Scientist: The starting design is a 72-residue minibinder against an Acidobacteriota [ribosomal protein bS18]-alanine N-acetyltransferase. How does it sit?

Target: MLAIEQASFTNPWTRDMYLAELENRGVSYCFLARNDAGRVVGFCSFWRILDELHINNLAVLPEHRRTGVGSALLAHVLKEGERLGAHRATLEVRRSNDAARLLYERFGFSVRGVRQAYYTGPVEDALVLWREGLTAAAGS

Starting design: SIDFIEVDLSKYIKKFKRAIDAEELKKQSEAFIEALKKYDLSEEDIEDVRRLFDAMVEEFRLMEELGKFKRQ

The two are predicted to dock like this:
Amino acid sequence: MLAIEQASFTNPWTRDMYLAELENRGVSYCFLARNDAGRVVGFCSFWRILDELHINNLAVLPEHRRTGVGSALLAHVLKEGERLGAHRATLEVRRSNDAARLLYERFGFSVRGVRQAYYTGPVEDALVLWREGLTAAAGS
Amino acid sequence: SIDFIEVDLSKYIKKFKRAIDAEELKKQSEAFIEALKKYDLSEEDIEDVRRLFDAMVEEFRLMEELGKFKRQ
Repeated sequence: MLAIEQASFTNPWTRDMYLAELENRGVSYCFLARNDAGRVVGFCSFWRILDELHINNLAVLPEHRRTGVGSALLAHVLKEGERLGAHRATLEVRRSNDAARLLYERFGFSVRGVRQAYYTGPVEDALVLWREGLTAAAGS
Repeated sequence: SIDFIEVDLSKYIKKFKRAIDAEELKKQSEAFIEALKKYDLSEEDIEDVRRLFDAMVEEFRLMEELGKFKRQ
């Protein structure tokens, strides 16, 4: 029996209901990123809920990673969040996704919690990251 | 010199976050591509977005495979 995993996976039904409620109460935003050559190379999506910015997706074409696109997307999201009245930001990443975690940490996010067994396909914990204040740092 | 294009995919965004496997993510990405055709985007823009979503699906598939073998 996986009693520890079930206890750590506090209640997947309740978690899904909580996430659905957040999604329904927020105003959703989605941006495509186009580079100097006129090609779409990235995508981001986020909610603004009360004074919080919730970053849902941040994706960059693999061949354009480590060229500044991810940083530009994140800087744009934070700037838009500040314009929209958010004062802090949060997101989740797979525990194994070191590249994304390091990017967010460079932008002033810190790990504040863990949601056990949050992801599926495969099942994996999520790190919960927060940043206080949305004034964008130059070139971050 | 990154330009940002706002699109309204609000009814599709939560489905990406909730995908349970690569096949569902693929289906959701195809729905997003179809929804984008209603915007003033060129065929080249649409193809670029398709490539981005295909890369996301492929990475999901790789994560599924690694998860199957980590504890073998």

Colleague: Its first strand pairs with the target's strand at C30, L32 and R34. A loop follows, and its second helix lies across target F43, A59 and L61. Every structure and binding outcome here is computed, with nothing measured.

Scientist: Is F4Y with G67V favourable for binding?

Colleague: No, it is predicted to be unfavourable. Binder Y4 gains a hydrogen bond to target A72's backbone but loses the old packing against F31. Binder V67 settles against target P122, which glycine only grazes. Either could be responsible.

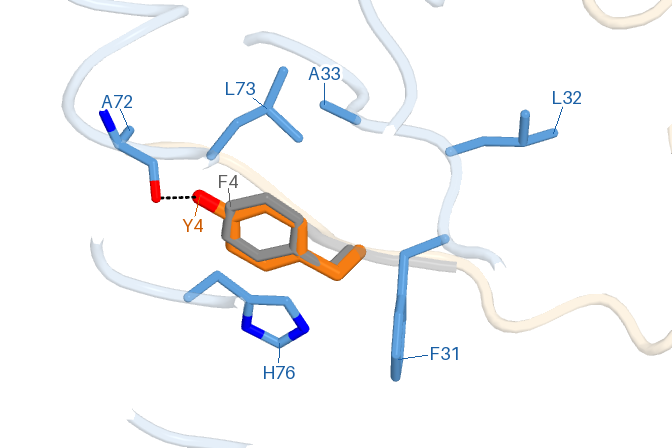
F4Y beside target F31, A72 and H76, with the old side chain gray, the new one orange and target residues blue. Each close-up shows one of several predicted models, with close polar atoms joined by dashes; the description keeps to bonds found in a majority of the models.

Scientist: How would binding shift with F53W and E64A?

Colleague: It would likely weaken. Binder F53 rests on target F43, whereas tryptophan finds no lasting contact, perhaps being too bulky. Binder position 64 moves from target G121 to P122.

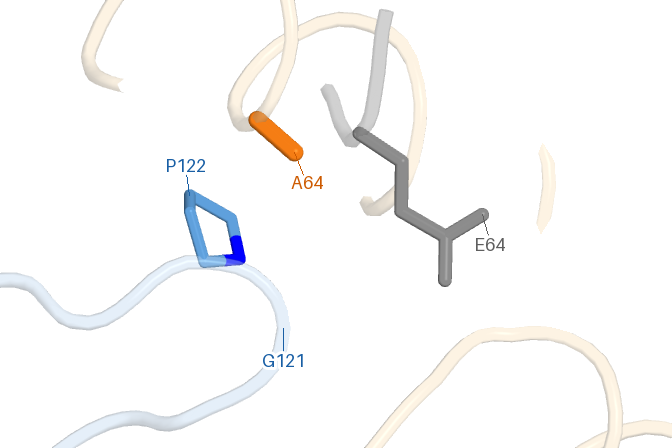
E64A near target G121 and P122.

Scientist: Is F4Y with M56Q deleterious?

Colleague: No, it is predicted to be highly advantageous, and this mutant becomes the current lead. Binder Q56 keeps methionine's packing on target A59, and its amide adds a hydrogen bond to N57. Binder Y4 again bonds to target A72's backbone. Since F4Y also appears in a losing mutant, M56Q is the likelier contributor, though neither is tested alone.

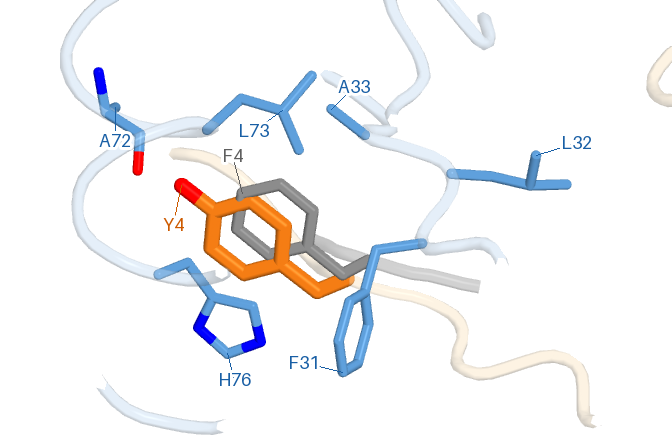
F4Y among target A33, A72, L73 and H76.

Scientist: How is binding affected by L9D and F16H?

Colleague: Very negatively, in the prediction. Binder L9 packs and pairs backbones with target S28, which aspartate hardly reaches. At binder position 16, histidine loses the backbone hydrogen bond to target N56. Both positions may need more hydrophobic side chains to seat the loop.

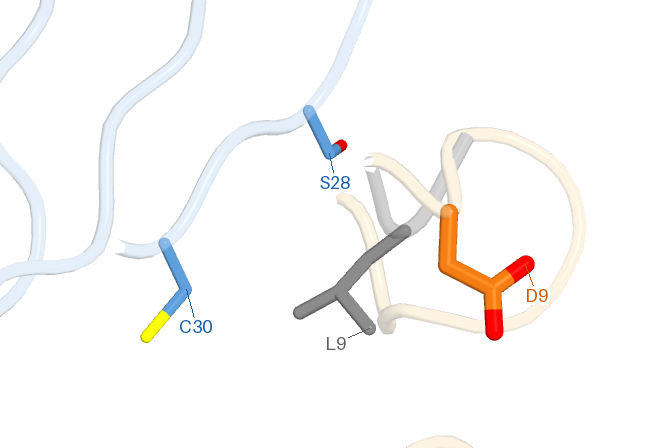
L9D near target S28 and C30.

Scientist: How does Y4H with F16Y stack up against the current lead?

Colleague: Far behind in predicted binding. Binder H4 leaves tyrosine's site among target A33, L73 and H76 for F31 and E80, and neighbouring strand contacts shift too. Binder Y16 loses the bond to target N56, only brushing it and W47.

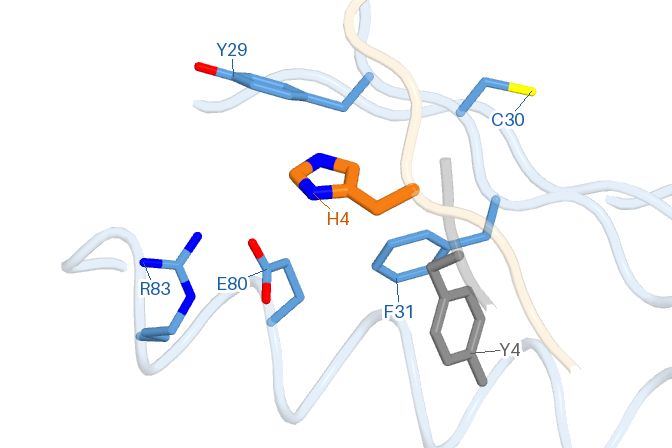
Y4H near target F31 and E80, with the old binder laid onto the new pose.

Scientist: Would K17N with I20W be preferred for engaging the target?

Colleague: No, the current lead is predicted to bind better. Binder N17 keeps lysine's contact with target W47 and adds a hydrogen bond to E23. Binder W20 spreads onto target R15 and L19 but loses isoleucine's backbone bond to G121. The extra surface may come at the cost of backbone pairing.

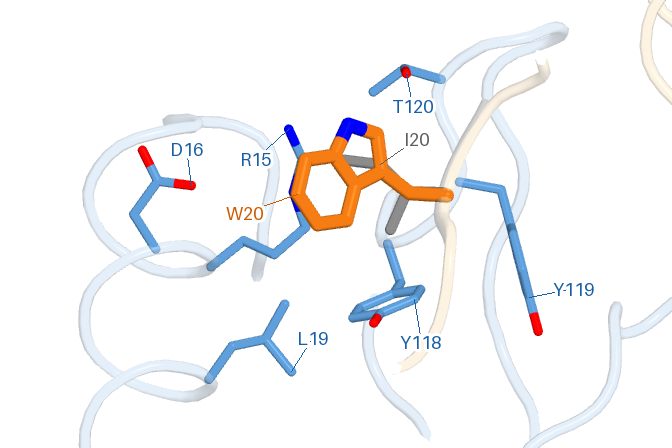
I20W among target R15, L19, Y118, Y119 and T120.

Scientist: Are R51E and E59L favourable together?

Colleague: No, unfavourable as modelled. Binder position 51 lies between target R39 and E63, so reversing its charge only swaps which one attracts and which repels. Binder L59 cannot keep glutamate's salt bridge to target R65, a plausible cost.

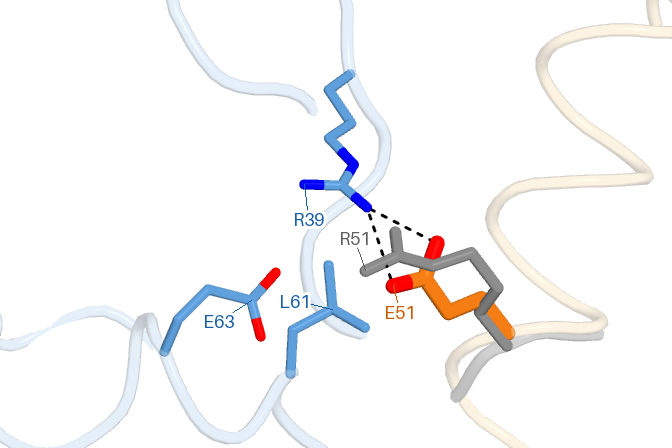
R51E beside target R39, L61 and E63.

Scientist: What shift would S10Q and Q56S bring?

Colleague: Binding would probably weaken sharply. Binder Q10 still bonds to target S28's backbone but loses serine's backbone-to-backbone pairing there. Binder S56, seemingly too short, loses the bond to target N57 and most contact with A59.

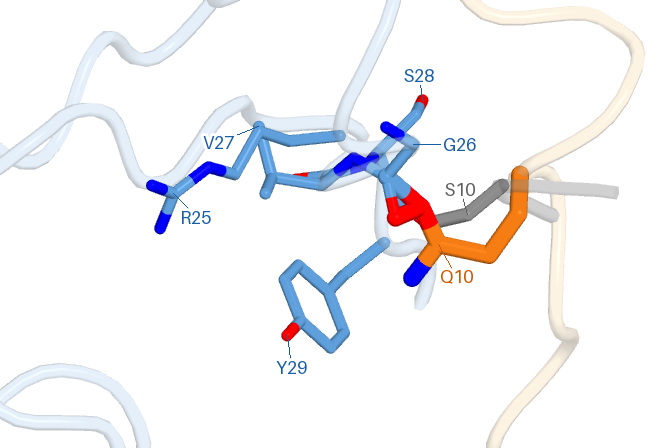
S10Q beside target G26, V27 and S28.

Scientist: Is E6Q with L41I deleterious?

Colleague: No, it is predicted to be advantageous, and both substitutions join the current lead. Binder Q6 stays on target F31, shedding glutamate's repulsion from E80 along with its salt bridge to R83. Binder I41 touches target L32 less than leucine does, while V7 and L9 gain packing on target C30. Relieved repulsion may help, but the substitutions aren't separated.

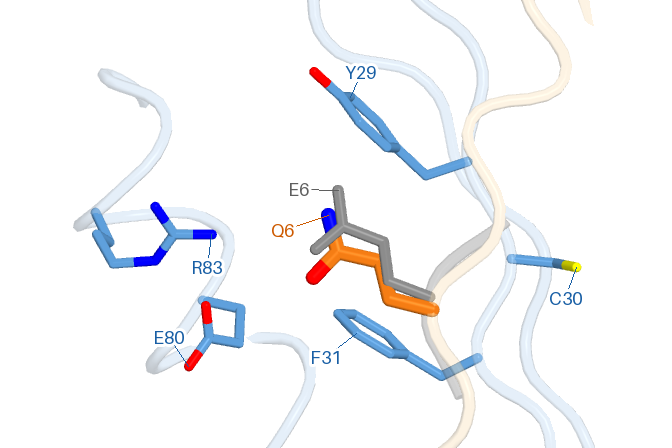
E6Q near target F31, E80 and R83.

Scientist: How do S10T and M63H affect binding?

Colleague: They don't really, by prediction, so the current lead stays. Binder T10, a small hydroxyl residue like serine, preserves both bonds to target S28. Binder H63 keeps methionine's contact with target R94 and adds P122 and a hydrogen bond to E124, for no evident gain.

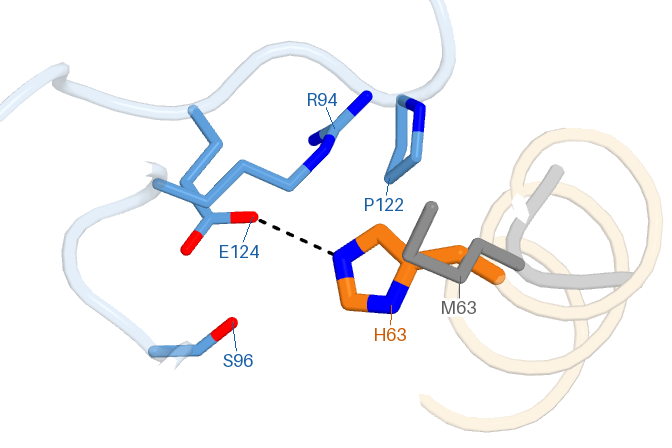
M63H among target R94, P122 and E124.

Scientist: Where does S10P with R51F stand against the current lead?

Colleague: Far behind, as computed. Proline has no backbone NH to donate, and binder P10 loses target S28, as do binder I13 and K14. Binder F51 stays on target L61 and escapes R39's repulsion, but forfeits the E63 salt bridge.

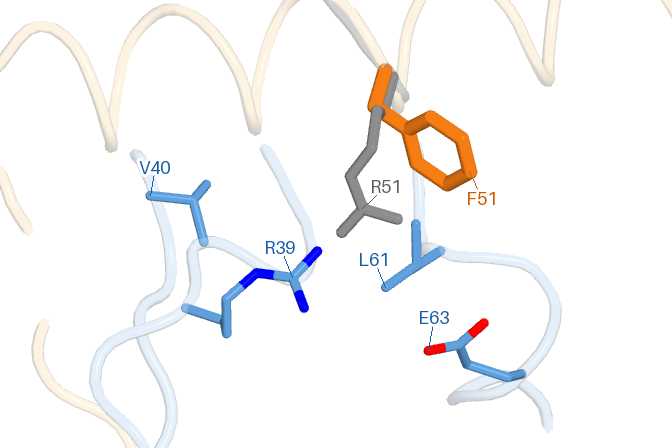
R51F beside target R39, L61 and E63.

Scientist: Would K15Q with E64D be preferred?

Colleague: No, neither it nor the current lead is predicted to bind better. Binder Q15 keeps target W47 but drops lysine's salt bridge to E23, suggesting that bridge is dispensable. Binder D64 rests on target G121 as glutamate does.

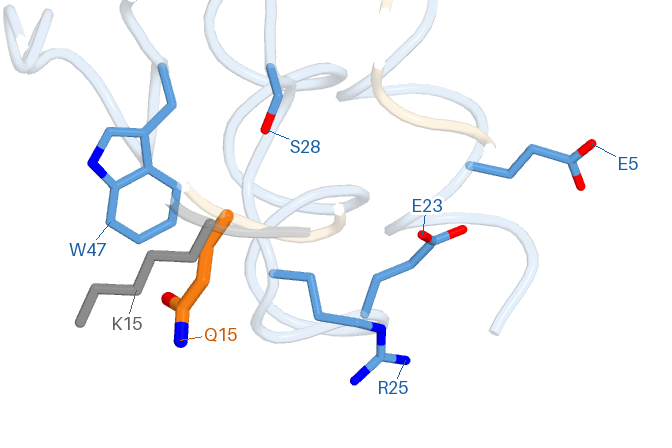
K15Q near target E23 and W47.

Scientist: Is D48Y with E59L a favourable change?

Colleague: No, it is predicted to be strongly unfavourable. Binder Y48 lies against target R39 and V40 without aspartate's salt bridge to the first or hydrogen bond to the second's backbone. Binder L59 again loses target R65, so two charge pairs go at once.

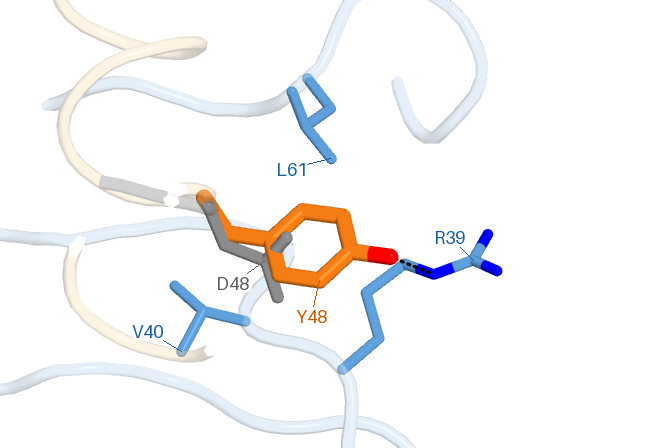
D48Y beside target R39 and V40.

Scientist: How would binding shift under R18Y and E59I?

Colleague: It would likely weaken. Binder R18 bonds to the backbones of target I55, N56 and E92, forms a salt bridge with E92, and packs against Y118 and Y119. Tyrosine retains only packing on target N56. Binder I59 also gives up the bridge to target R65, so the blame may be shared.

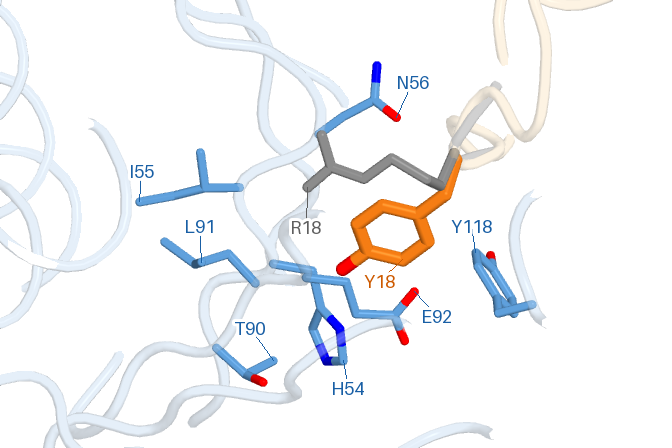
R18Y near target I55, N56, E92 and Y118.

Scientist: Are L9R and S10D deleterious?

Colleague: Yes, severely so in the prediction. Both binder positions lose their backbone pairing with target S28, and position 9 its packing on C30. Binder K14 and K15 lose contacts too, suggesting that these charges dislodge the loop.

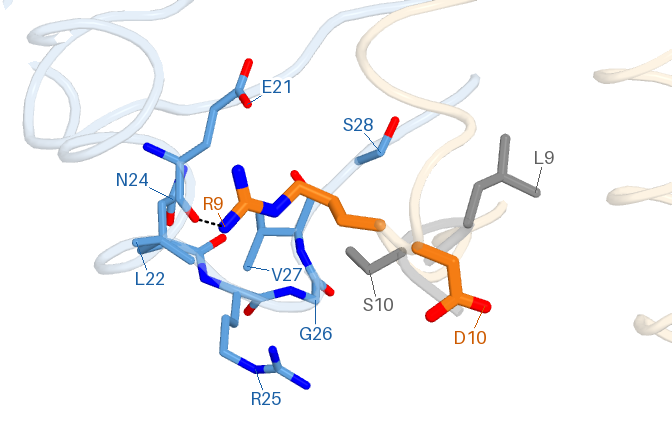
L9R and S10D near target V27 and S28, with the old binder laid onto the new pose.

Scientist: And how is binding affected by I5W and F16Q?

Colleague: Very negatively, as modelled. Binder W5 keeps isoleucine's contacts with target L32 and R34. Binder F16 nestles among target S28, Y29, S45, F46, W47 and N56, whereas glutamine bonds to S45 and F46's backbone but loses Y29 and W47. Those polar bonds may not repay the lost ring packing.

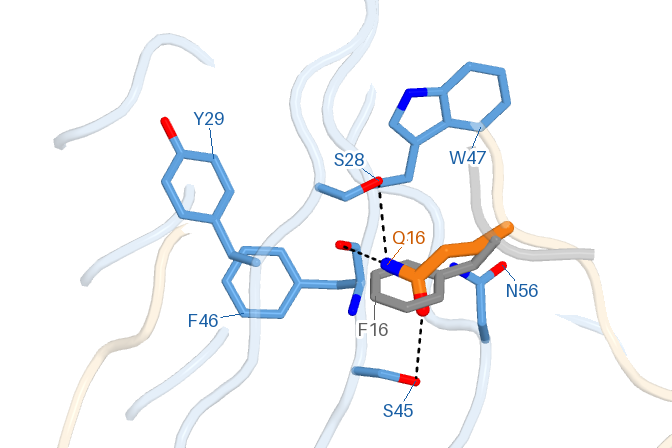
F16Q among target S28, Y29, S45, F46, W47 and N56.

Scientist: Which design is best overall?

Colleague: The one carrying F4Y, E6Q, L41I and M56Q. It is predicted to bind far better than the start, with a confidently modelled interface.

Final design: SIDYIQVDLSKYIKKFKRAIDAEELKKQSEAFIEALKKYDISEEDIEDVRRLFDAQVEEFRLMEELGKFKRQ

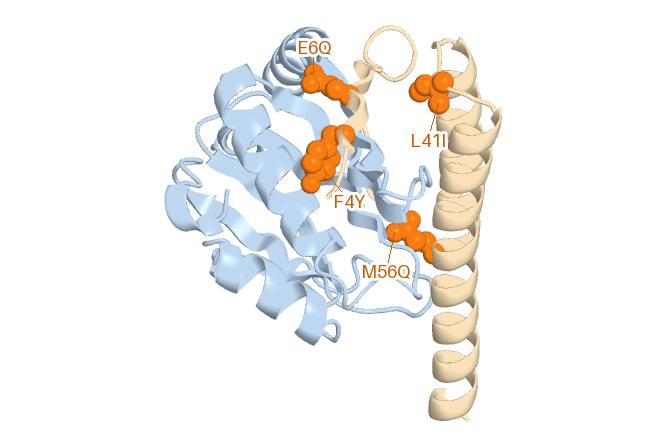
The final complex, with the target pale blue, the binder pale orange and side chains that differ from the start as orange spheres.

Scientist: So what does this target want from a binder?

Colleague: The substitutions come in pairs, so single preferences are inferences. The predictions favour a strand paired along target S28 to R34, with binder Y4 against target L73 and H76, and neutral Q6 near target E80. In the binder's loop they favour hydrophobic L9, serine or threonine at 10, phenylalanine at 16, and R18 reaching target E92.

On the binder's second helix, they favour L52 and F53 on target F43, Q56 bonding to target N57, and D48, R51 and E59 paired with target R39, E63 and R65. Binder positions 15, 63 and 64 look more tolerant. The predictions argue against charges at binder 9 or 10, proline at 10, more polar residues at 16, tryptophan at 20 or 53, and trading the helix's salt bridges for hydrophobic side chains.